User: Phosphocarrier protein HPr from Lachnospiraceae offers a binder a mostly greasy patch with one arginine at its edge. A nanobody of 124 residues is posed against it.

Target sequence: MVEGVARISNPTGLHARSASQFTHFTNKFKCKIHLVQDDVISNAKSILNVLVLGLEQGMDVTVRVDGPNEKNVLKEVINYIETLED

Starting nanobody: QVQLQESGGGLVQAGGSLRLSCAASEHNYRILIAGWFRQAPGKEREFVAAINVRKGTTYYADSVKGRFTISRDNAKRTQYLQMSSLKPEDTAVYYCAAAVLVPRGSEYYGIEYWGQGTQVTVSS

A model of the two together, with the target as the first chain:
Amino acid sequence: MVEGVARISNPTGLHARSASQFTHFTNKFKCKIHLVQDDVISNAKSILNVLVLGLEQGMDVTVRVDGPNEKNVLKEVINYIETLED
Amino acid sequence: QVQLQESGGGLVQAGGSLRLSCAASEHNYRILIAGWFRQAPGKEREFVAAINVRKGTTYYADSVKGRFTISRDNAKRTQYLQMSSLKPEDTAVYYCAAAVLVPRGSEYYGIEYWGQGTQVTVSS
Repeated sequence: MVEGVARISNPTGLHARSASQFTHFTNKFKCKIHLVQDDVISNAKSILNVLVLGLEQGMDVTVRVDGPNEKNVLKEVINYIETLED
Repeated sequence: QVQLQESGGGLVQAGGSLRLSCAASEHNYRILIAGWFRQAPGKEREFVAAINVRKGTTYYADSVKGRFTISRDNAKRTQYLQMSSLKPEDTAVYYCAAAVLVPRGSEYYGIEYWGQGTQVTVSS
């Protein structure tokens, strides 16, 4: 299991369309993928779980990855979040 | 455990309107996000709308923005989807869903509950 921090930089954050696109992306991996903020652990493969976090521009979120190729998957997920565009 | 039950589906002509309702059973969990999804024949289930229960913030898929409105009556534990300007492309089974946080030790985990679905058919 590995963790890393991603920063939300796009104006609309990880809501609605971007949350849907993000979960489509994360579902490609066999790893368990979670987004962690404070004491809340959300399944990054579920759009409703992602929306629970209310991730907006300027926020940090911890990405937690557990499974095959987890170090590379973590890098890809962090890069995806940090390069989101509206 | 939360049980969700949809109602209000049916047959409507293109350009028409329909209001879906979804009631949640009494439970000791607090629903944080209430939402609607849909699945057309031969397609994957897609997001339609969601509402943050406490803040009231709403989210919509691009395909329904401006035509559909999600709302919630928290006292009744009921969410609604008001659908207007309906198109044949909106034909699908509509599912309500809810996300709750469940404590596990010192952490909270998101859990989803789903209804069984209600059919909406939009004729041309």

What is the arginine doing, and how far can the answers be trusted?

Model: It is Arg17 of the target, and the nanobody's framework residue Asp62 forms a salt bridge with it. Most of the remaining surface is helix, with Ile47, Leu48, Leu51 and Val52, beside a strand holding Val40, Ile41 and Ser42. Every structure and every effect on binding here is a model's estimate, plausible perhaps, but not a measurement. Numbering simply runs along each chain.

User: Take p.Tyr109Ser/p.Glu112Ala first, both in CDR3. Each puts a small side chain where a larger one stood. How does that design fare?

Model: It is predicted to bind worse than the parent, the starting nanobody, which therefore stays. Tyr109 lies against the target's Ile41, and Ser109 only brushes it. Glu112 hydrogen-bonds to the target's Ser46 and covers Leu48; Ala112 loses the bond and most of the cover. The likely reason is that the small side chains leave contacts unfilled, though the two edits can't be separated.

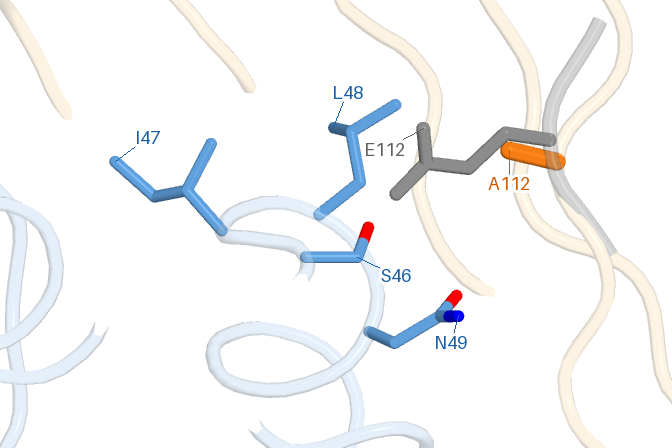
Close-up of p.Glu112Ala, old side chain gray and new one orange, with the target's Ser46, Ile47, Leu48 and Asn49 in blue. These views use one predicted model apiece and draw its polar contacts as dashes; the discussion ignores those that don't recur across predictions.

User: What about p.Ile33Gln/p.Tyr59Asn, which places polar amides in CDR1 and CDR2?

Model: That design is predicted to bind about as well as the parent, so neither edit is kept. Ile33 touches the target's Leu51 and Val52; Gln33 still does, and adds Leu48. Tyr59 covers His15, Ala16 and Leu51, while Asn59 gives up His15 but hydrogen-bonds to the backbone of Ala16. Perhaps the amides simply retain enough of the old contact.

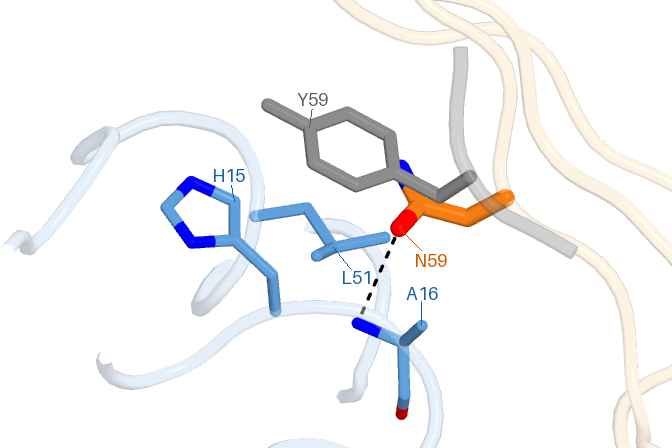
Close-up of p.Tyr59Asn with the target's His15, Ala16 and Leu51.

User: And p.Ala50Leu/p.Ser106Lys, a larger greasy residue in CDR2 and a positive charge in CDR3?

Model: No real change in binding is predicted, and the parent stays. Ala50 grazes the target's Leu48 and Leu51, whereas Leu50 sits firmly on Ile47 and Leu51. Meanwhile the neighboring Tyr59 loses its own contact with Leu51, so one greasy contact may just replace another. Lys106 brushes the target's Asp39 no more closely than Ser106 did, despite the opposite charges.

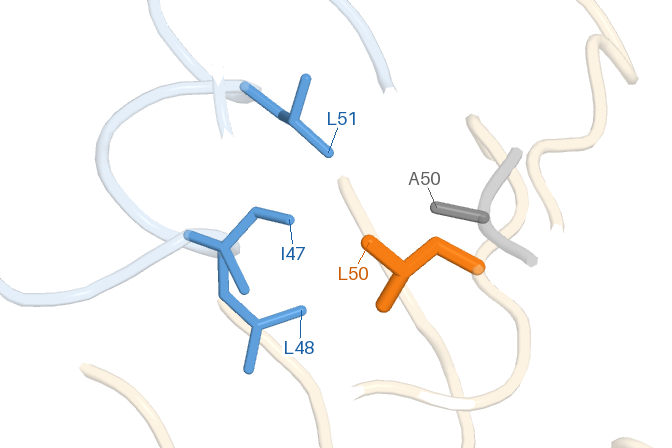
Close-up of p.Ala50Leu with the target's Ile47, Leu48 and Leu51.

User: Next is p.Ile33Tyr/p.Tyr108Val: a ring arrives in CDR1 and another leaves CDR3.

Model: The design is predicted to be on a par with the parent, which is retained. Tyr33 keeps Ile33's contacts with the target's Leu51 and Val52. At 108, the backbone pairs with the target's Asp39 and Ile41 whichever side chain is present; Val108 merely rests on Val40 instead of Asp39. That persistent backbone pairing may be why the swap is tolerated.

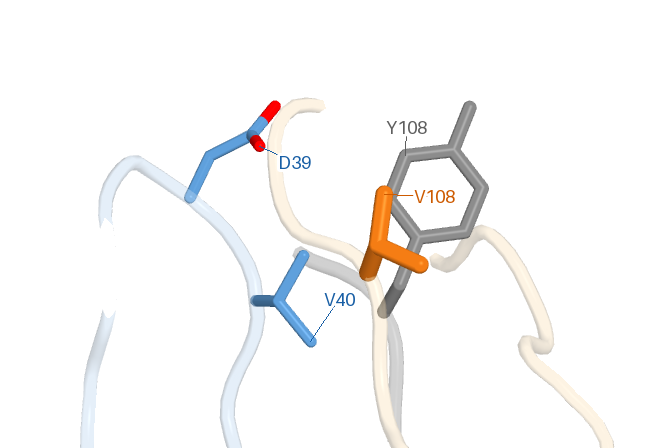
Close-up of p.Tyr108Val with the target's Asp39 and Val40.

User: Then p.Glu107Gly/p.Tyr108Trp, both in CDR3. One side chain vanishes and its neighbor grows.

Model: Again the predicted binding is about level, and the parent remains. Glu107 touches the target's Ile41; Gly107 loses that and only grazes Asp39. Trp108 keeps the backbone pairing and the contact with Asp39, then adds a hydrogen bond to Asp39 and contact with Val40. The gains and losses may offset each other, but the pair doesn't show it directly.

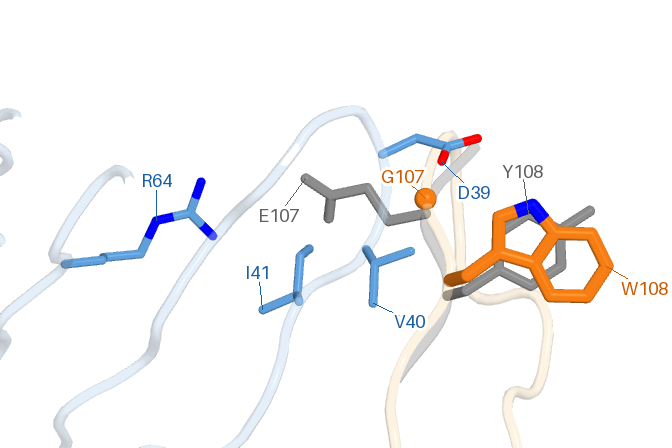
Close-up of p.Glu107Gly/p.Tyr108Trp with the target's Asp39, Val40, Ile41 and Arg64.

User: How about p.Ala99Phe/p.Glu112Gln in CDR3, a large ring for a methyl group and a neutral amide for an acid?

Model: This design is predicted to destabilize the complex relative to the parent, so it is dropped. Ala99 sits on the target's Leu48, while Phe99 shifts to Asn49 and Val52. Gln112 preserves both the hydrogen bond to Ser46 and the contact with Leu48. Tyr108 also loses Asp39. The bulk of Phe99 is a possible cause, but the edits come together.

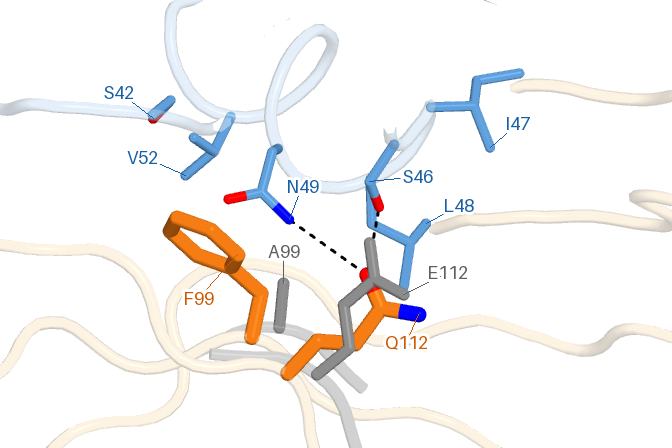
Close-up of p.Ala99Phe/p.Glu112Gln with the target's Ser42, Ser46, Ile47, Leu48, Asn49 and Val52.

User: Now p.Tyr59Trp/p.Ala99Lys: a bigger ring in CDR2, and a long charged chain in CDR3.

Model: It is predicted to bind worse, and the parent stands. Lys99 actually gains hydrogen bonds to the target's Ser42 and Asn49, including Asn49's backbone, and touches Val52. Trp59, however, keeps only Leu51 of Tyr59's three contacts, and Tyr108 loses its backbone hydrogen bonds with Asp39. The lost backbone pairing may outweigh the new bonds; which edit is to blame remains open.

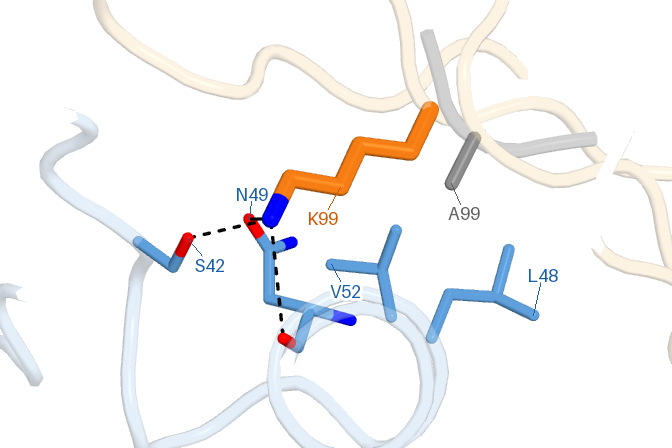
Close-up of p.Ala99Lys with the target's Ser42, Leu48, Asn49 and Val52.

User: And p.Tyr59Val/p.Ala99Ile, at the same two positions but with branched greasy residues?

Model: Predicted binding is essentially unchanged, so the parent carries on. Val59 holds only the target's Ala16, giving up His15 and Leu51. Ile99 keeps Leu48 and extends to Asn49 and Val52. The added greasy contact at 99 may make up for what the smaller side chain loses at 59.

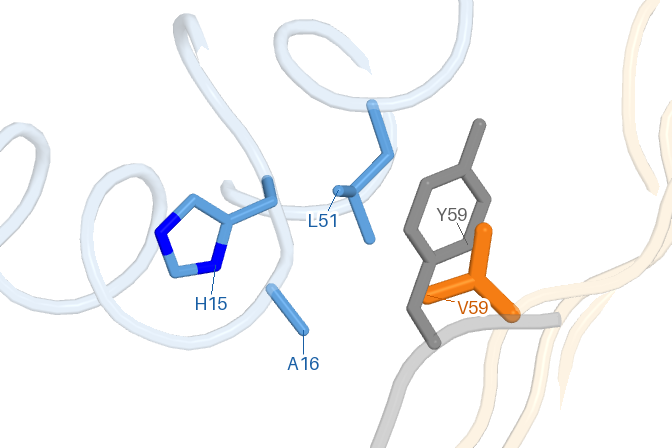
Close-up of p.Tyr59Val with the target's His15, Ala16 and Leu51.

User: What if p.Tyr59Val is paired with p.Glu112Gln instead?

Model: This one, too, is predicted to bind much like the parent, and is not carried forward. Val59 again keeps just the target's Ala16, and Gln112 again holds Ser46 and Leu48. An amide can hydrogen-bond without a charge, which may be why Gln112 passes here. That shifts suspicion for the earlier Phe99 design toward Phe99, without proving it.

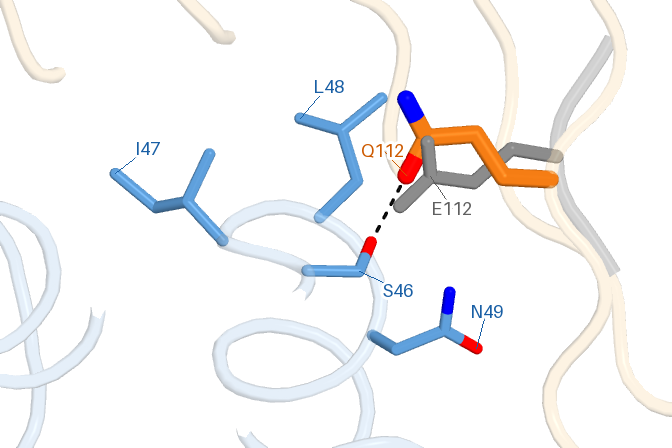
Close-up of p.Glu112Gln with the target's Ser46, Ile47, Leu48 and Asn49.

User: Consider p.Ala97Leu/p.Tyr109Met, two flexible greasy side chains in CDR3.

Model: The prediction is worse binding than the parent, which stays in place. Yet the contacts look healthy: Leu97 rests on the target's Leu48, which Ala97 only grazed, and Met109 still covers Ile41 as Tyr109 did. Ile33 and Phe47 pick up Leu48 as well. Nothing in these contacts accounts for the loss.

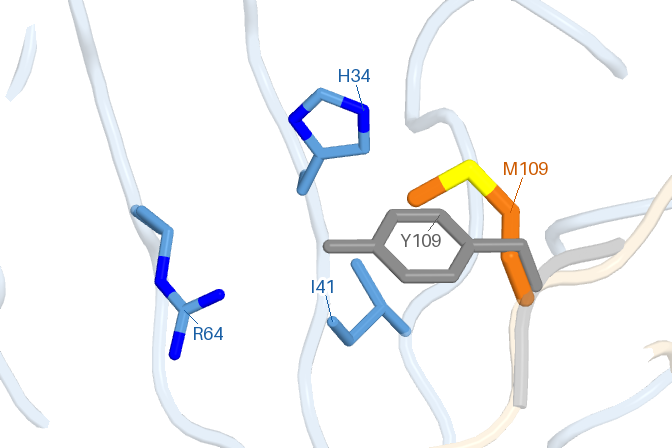
Close-up of p.Tyr109Met with the target's His34, Ile41 and Arg64.

User: Next, p.Arg30Asn/p.Glu107Ser, removing a positive charge from CDR1 and a negative one from CDR3.

Model: This design is predicted to bind better than the parent. Both edits are carried forward, and it becomes the new parent. Neither Arg30 nor Asn30 holds the target steadily, and Ser107 touches Ile41 just as Glu107 did. Ile33 gains Leu48, but it does so in several designs that don't improve. The contacts leave the gain unexplained, and neither edit can claim it.

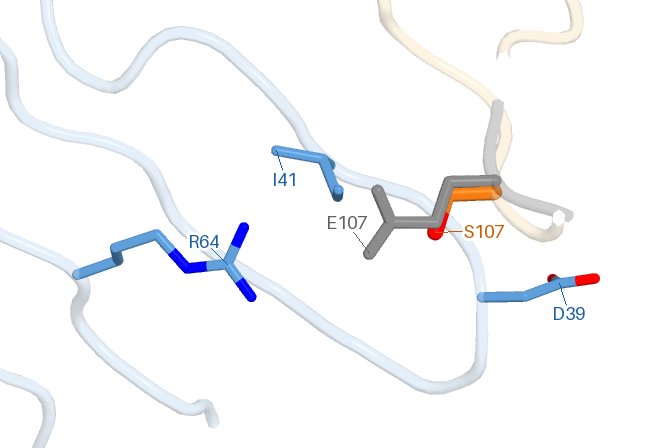
Close-up of p.Glu107Ser with the target's Asp39, Ile41 and Arg64.

User: On that new parent, what does p.Tyr59Lys/p.Tyr109Glu do, with a charge replacing a ring in both CDR2 and CDR3?

Model: It is predicted to bind far worse, a large drop, so the parent is unchanged. Lys59 hydrogen-bonds to the target's His15 and keeps Ala16, but loses Leu51. Glu109 barely meets Ile41, which Tyr109 covers. A charged group is a poor match for greasy isoleucine, a likely part of the problem, though the two edits' shares are unknown.

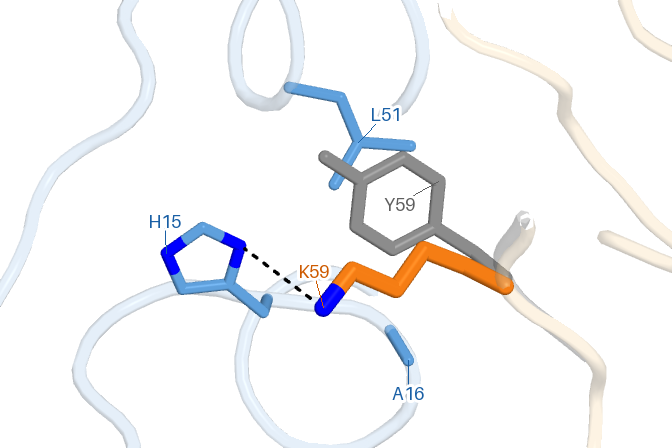
Close-up of p.Tyr59Lys with the target's His15, Ala16 and Leu51.

User: And p.Ala97Gly/p.Ile111Arg in CDR3, one side chain trimmed away and one made long and charged?

Model: Little difference is predicted, and the parent holds. Gly97 grazes the target's Leu48 as Ala97 did, and Arg111 is as marginal to Asn49 as Ile111 was. Elsewhere Trp114 gains Leu48, while Ile33 loses it and Ser107 loses Ile41. With both edited positions touching so little, a small effect is unsurprising.

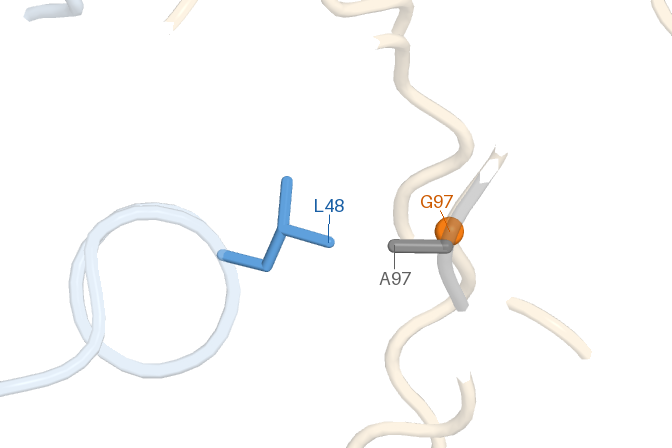
Close-up of p.Ala97Gly with the target's Leu48.

User: Try p.Ala99Phe/p.Ile111Phe, two aromatic rings in CDR3.

Model: The complex is predicted to be destabilized, so neither ring is adopted. Phe99 once more moves off the target's Leu48 onto Asn49 and Val52, and Phe111 has no lasting contact at all. Glu112 gains a hydrogen bond to Asn49, but Tyr108 loses Asp39. Phe99 now features in two weaker designs, consistent with too much bulk there, though each had a partner edit.

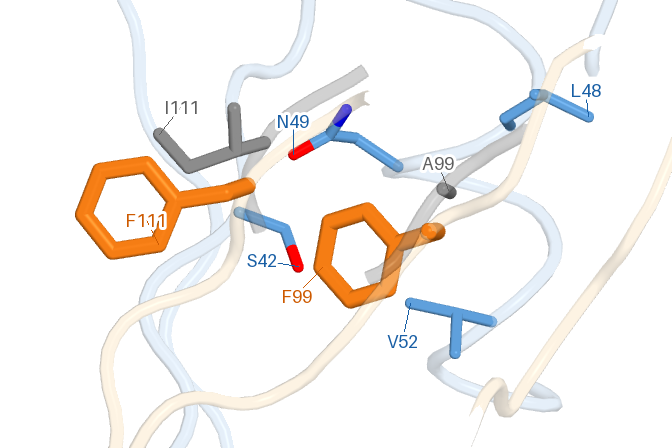
Close-up of p.Ala99Phe/p.Ile111Phe with the target's Ser42, Leu48, Asn49 and Val52.

User: How does p.Ala97Val/p.Tyr109Phe do? The second edit removes only a hydroxyl.

Model: Worse than the parent, by prediction, and the parent stays. Val97 gains the target's Leu48, and Phe109 still covers Ile41. Phe47 also reaches Leu48, and Glu112 hydrogen-bonds to Asn49. As with the Leu97 and Met109 pair, the contacts don't reveal why binding should suffer, nor which edit matters.

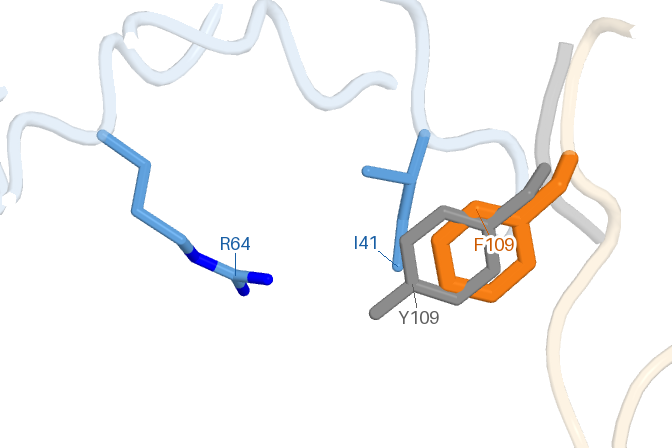
Close-up of p.Tyr109Phe with the target's Ile41 and Arg64.

User: Now p.Ala99Thr/p.Glu112Asp in CDR3: a small polar residue, and an acid one carbon shorter.

Model: This design is predicted to stabilize the complex. Both edits are kept, making it the new parent. Thr99 trades the target's Leu48 for Asn49 and Val52. Asp112 keeps Glu112's hydrogen bond to Ser46 and adds one to Asn49, which the backbone of Gly110 also bonds. Better polar matching around Asn49 may explain the gain, which belongs to the pair.

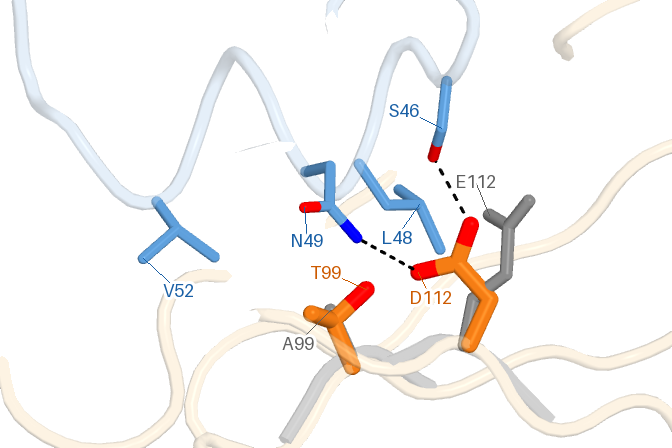
Close-up of p.Ala99Thr/p.Glu112Asp with the target's Ser46, Leu48, Asn49 and Val52.

User: From there, p.Thr99Leu/p.Ser107Glu makes 99 greasier and puts the acid back at 107.

Model: Predicted binding hardly moves, so Thr99 and Ser107 stay. Leu99 keeps the target's Asn49 and Val52 and adds Leu48; Glu107 touches Ile41 as Ser107 does. Against that, Ile33 loses Leu51 and Gly110's backbone loses Asn49. The extra greasy contact may be paid for by these losses.

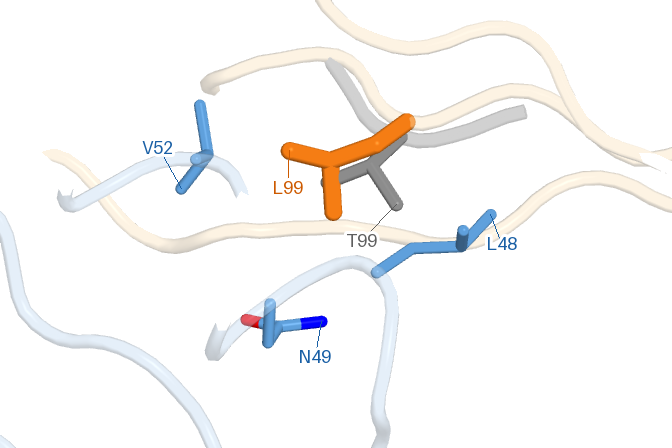
Close-up of p.Thr99Leu with the target's Leu48, Asn49 and Val52.

User: What follows from p.Gly110Arg/p.Ile111Gln, neighbors in CDR3, one going from no side chain to a very long one?

Model: The design is predicted to bind better, and both edits go into the new parent. Arg110 lies along the target's Val40, Ser42, Val52 and Leu53, hydrogen-bonds to Ser42, and keeps Gly110's backbone pairing with Ile41. Gln111 has no steady contact. Thr99 loses Asn49 and Val52, and Leu101 loses Val40. Arginine's long chain and polar end plausibly suit this mixed surface, though Gln111's share is untested.

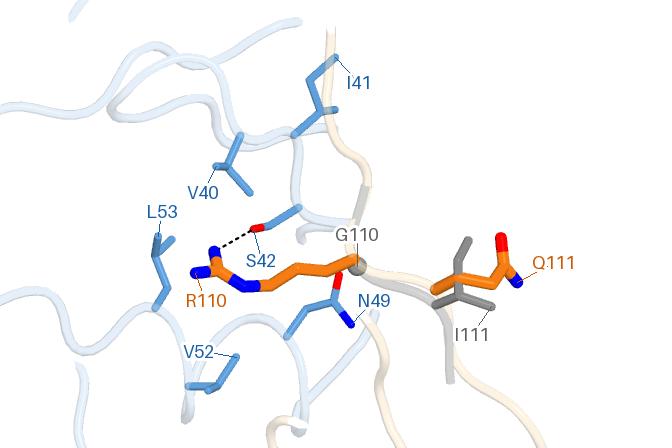
Close-up of p.Gly110Arg/p.Ile111Gln with the target's Val40, Ile41, Ser42, Asn49, Val52 and Leu53.

User: And p.Tyr109Glu/p.Arg110Gly, which takes that arginine away again and puts an acid beside it?

Model: It is predicted to bind worse, and the parent is kept. Gly110 retains only the backbone pairing with the target's Ile41, losing everything the arginine side chain touched. Glu109 just skims His34 and Ile41. Thr99 recovers Asn49 and Val52, evidently not enough. Lost side-chain contact is the likely reason, shared between the edits in unknown proportion.

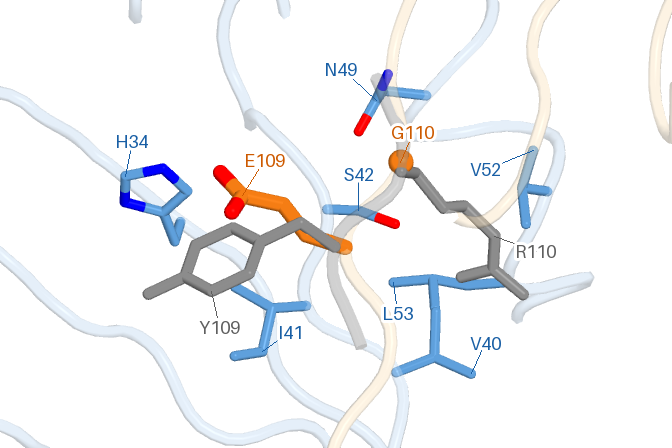
Close-up of p.Tyr109Glu/p.Arg110Gly with the target's His34, Val40, Ile41, Ser42, Asn49, Val52 and Leu53.

User: Which design is the overall best, then?

Model: The one combining p.Arg30Asn/p.Ala99Thr/p.Glu107Ser/p.Gly110Arg/p.Ile111Gln/p.Glu112Asp. It is predicted to bind far better than the starting nanobody, with a confidently modelled interface. Whether it binds in reality is unknown.

Final nanobody: QVQLQESGGGLVQAGGSLRLSCAASEHNYNILIAGWFRQAPGKEREFVAAINVRKGTTYYADSVKGRFTISRDNAKRTQYLQMSSLKPEDTAVYYCAATVLVPRGSSYYRQDYWGQGTQVTVSS

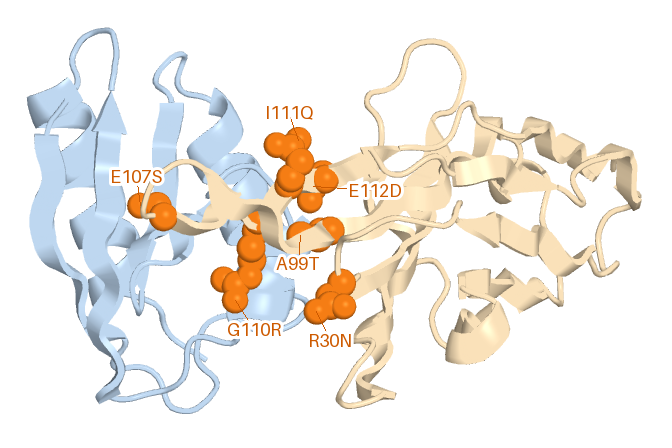
The whole final complex, target pale blue and binder pale orange, with the side chains that differ from the start as orange spheres.

User: What does this target want from a binder?

Model: The predictions favor greasy cover over the helix, a CDR3 backbone paired with the strand, and polar groups at the edges. Ile33, Phe37 and Phe47 cover the target's Ile47, Leu48, Leu51 and Val52. Position 33 also accepts Gln or Tyr; the two phenylalanines, like Asp62 facing Arg17, are never varied.

In CDR3, the predictions favor keeping Tyr109 on Ile41: Ser, Met, Phe and Glu all appear in weaker designs, always with a partner edit. Position 108 tolerates Val and Trp while its backbone pairing survives. Position 110 favors a long arginine reaching Ser42 and the greasy residues around it. Position 112 needs a hydrogen-bonding side chain for Ser46; Asp, which also reaches Asn49, appears in the improved pair, and Gln can serve.

At 99, small Thr looks best, Ile and Leu are tolerated, and Phe and Lys are best avoided. Position 59 accepts Asn or Val, but Trp and Lys occur only in weaker designs. Above all, avoid an acid against Ile41, and don't count contacts as proof: several designs gain them and are still predicted to bind worse.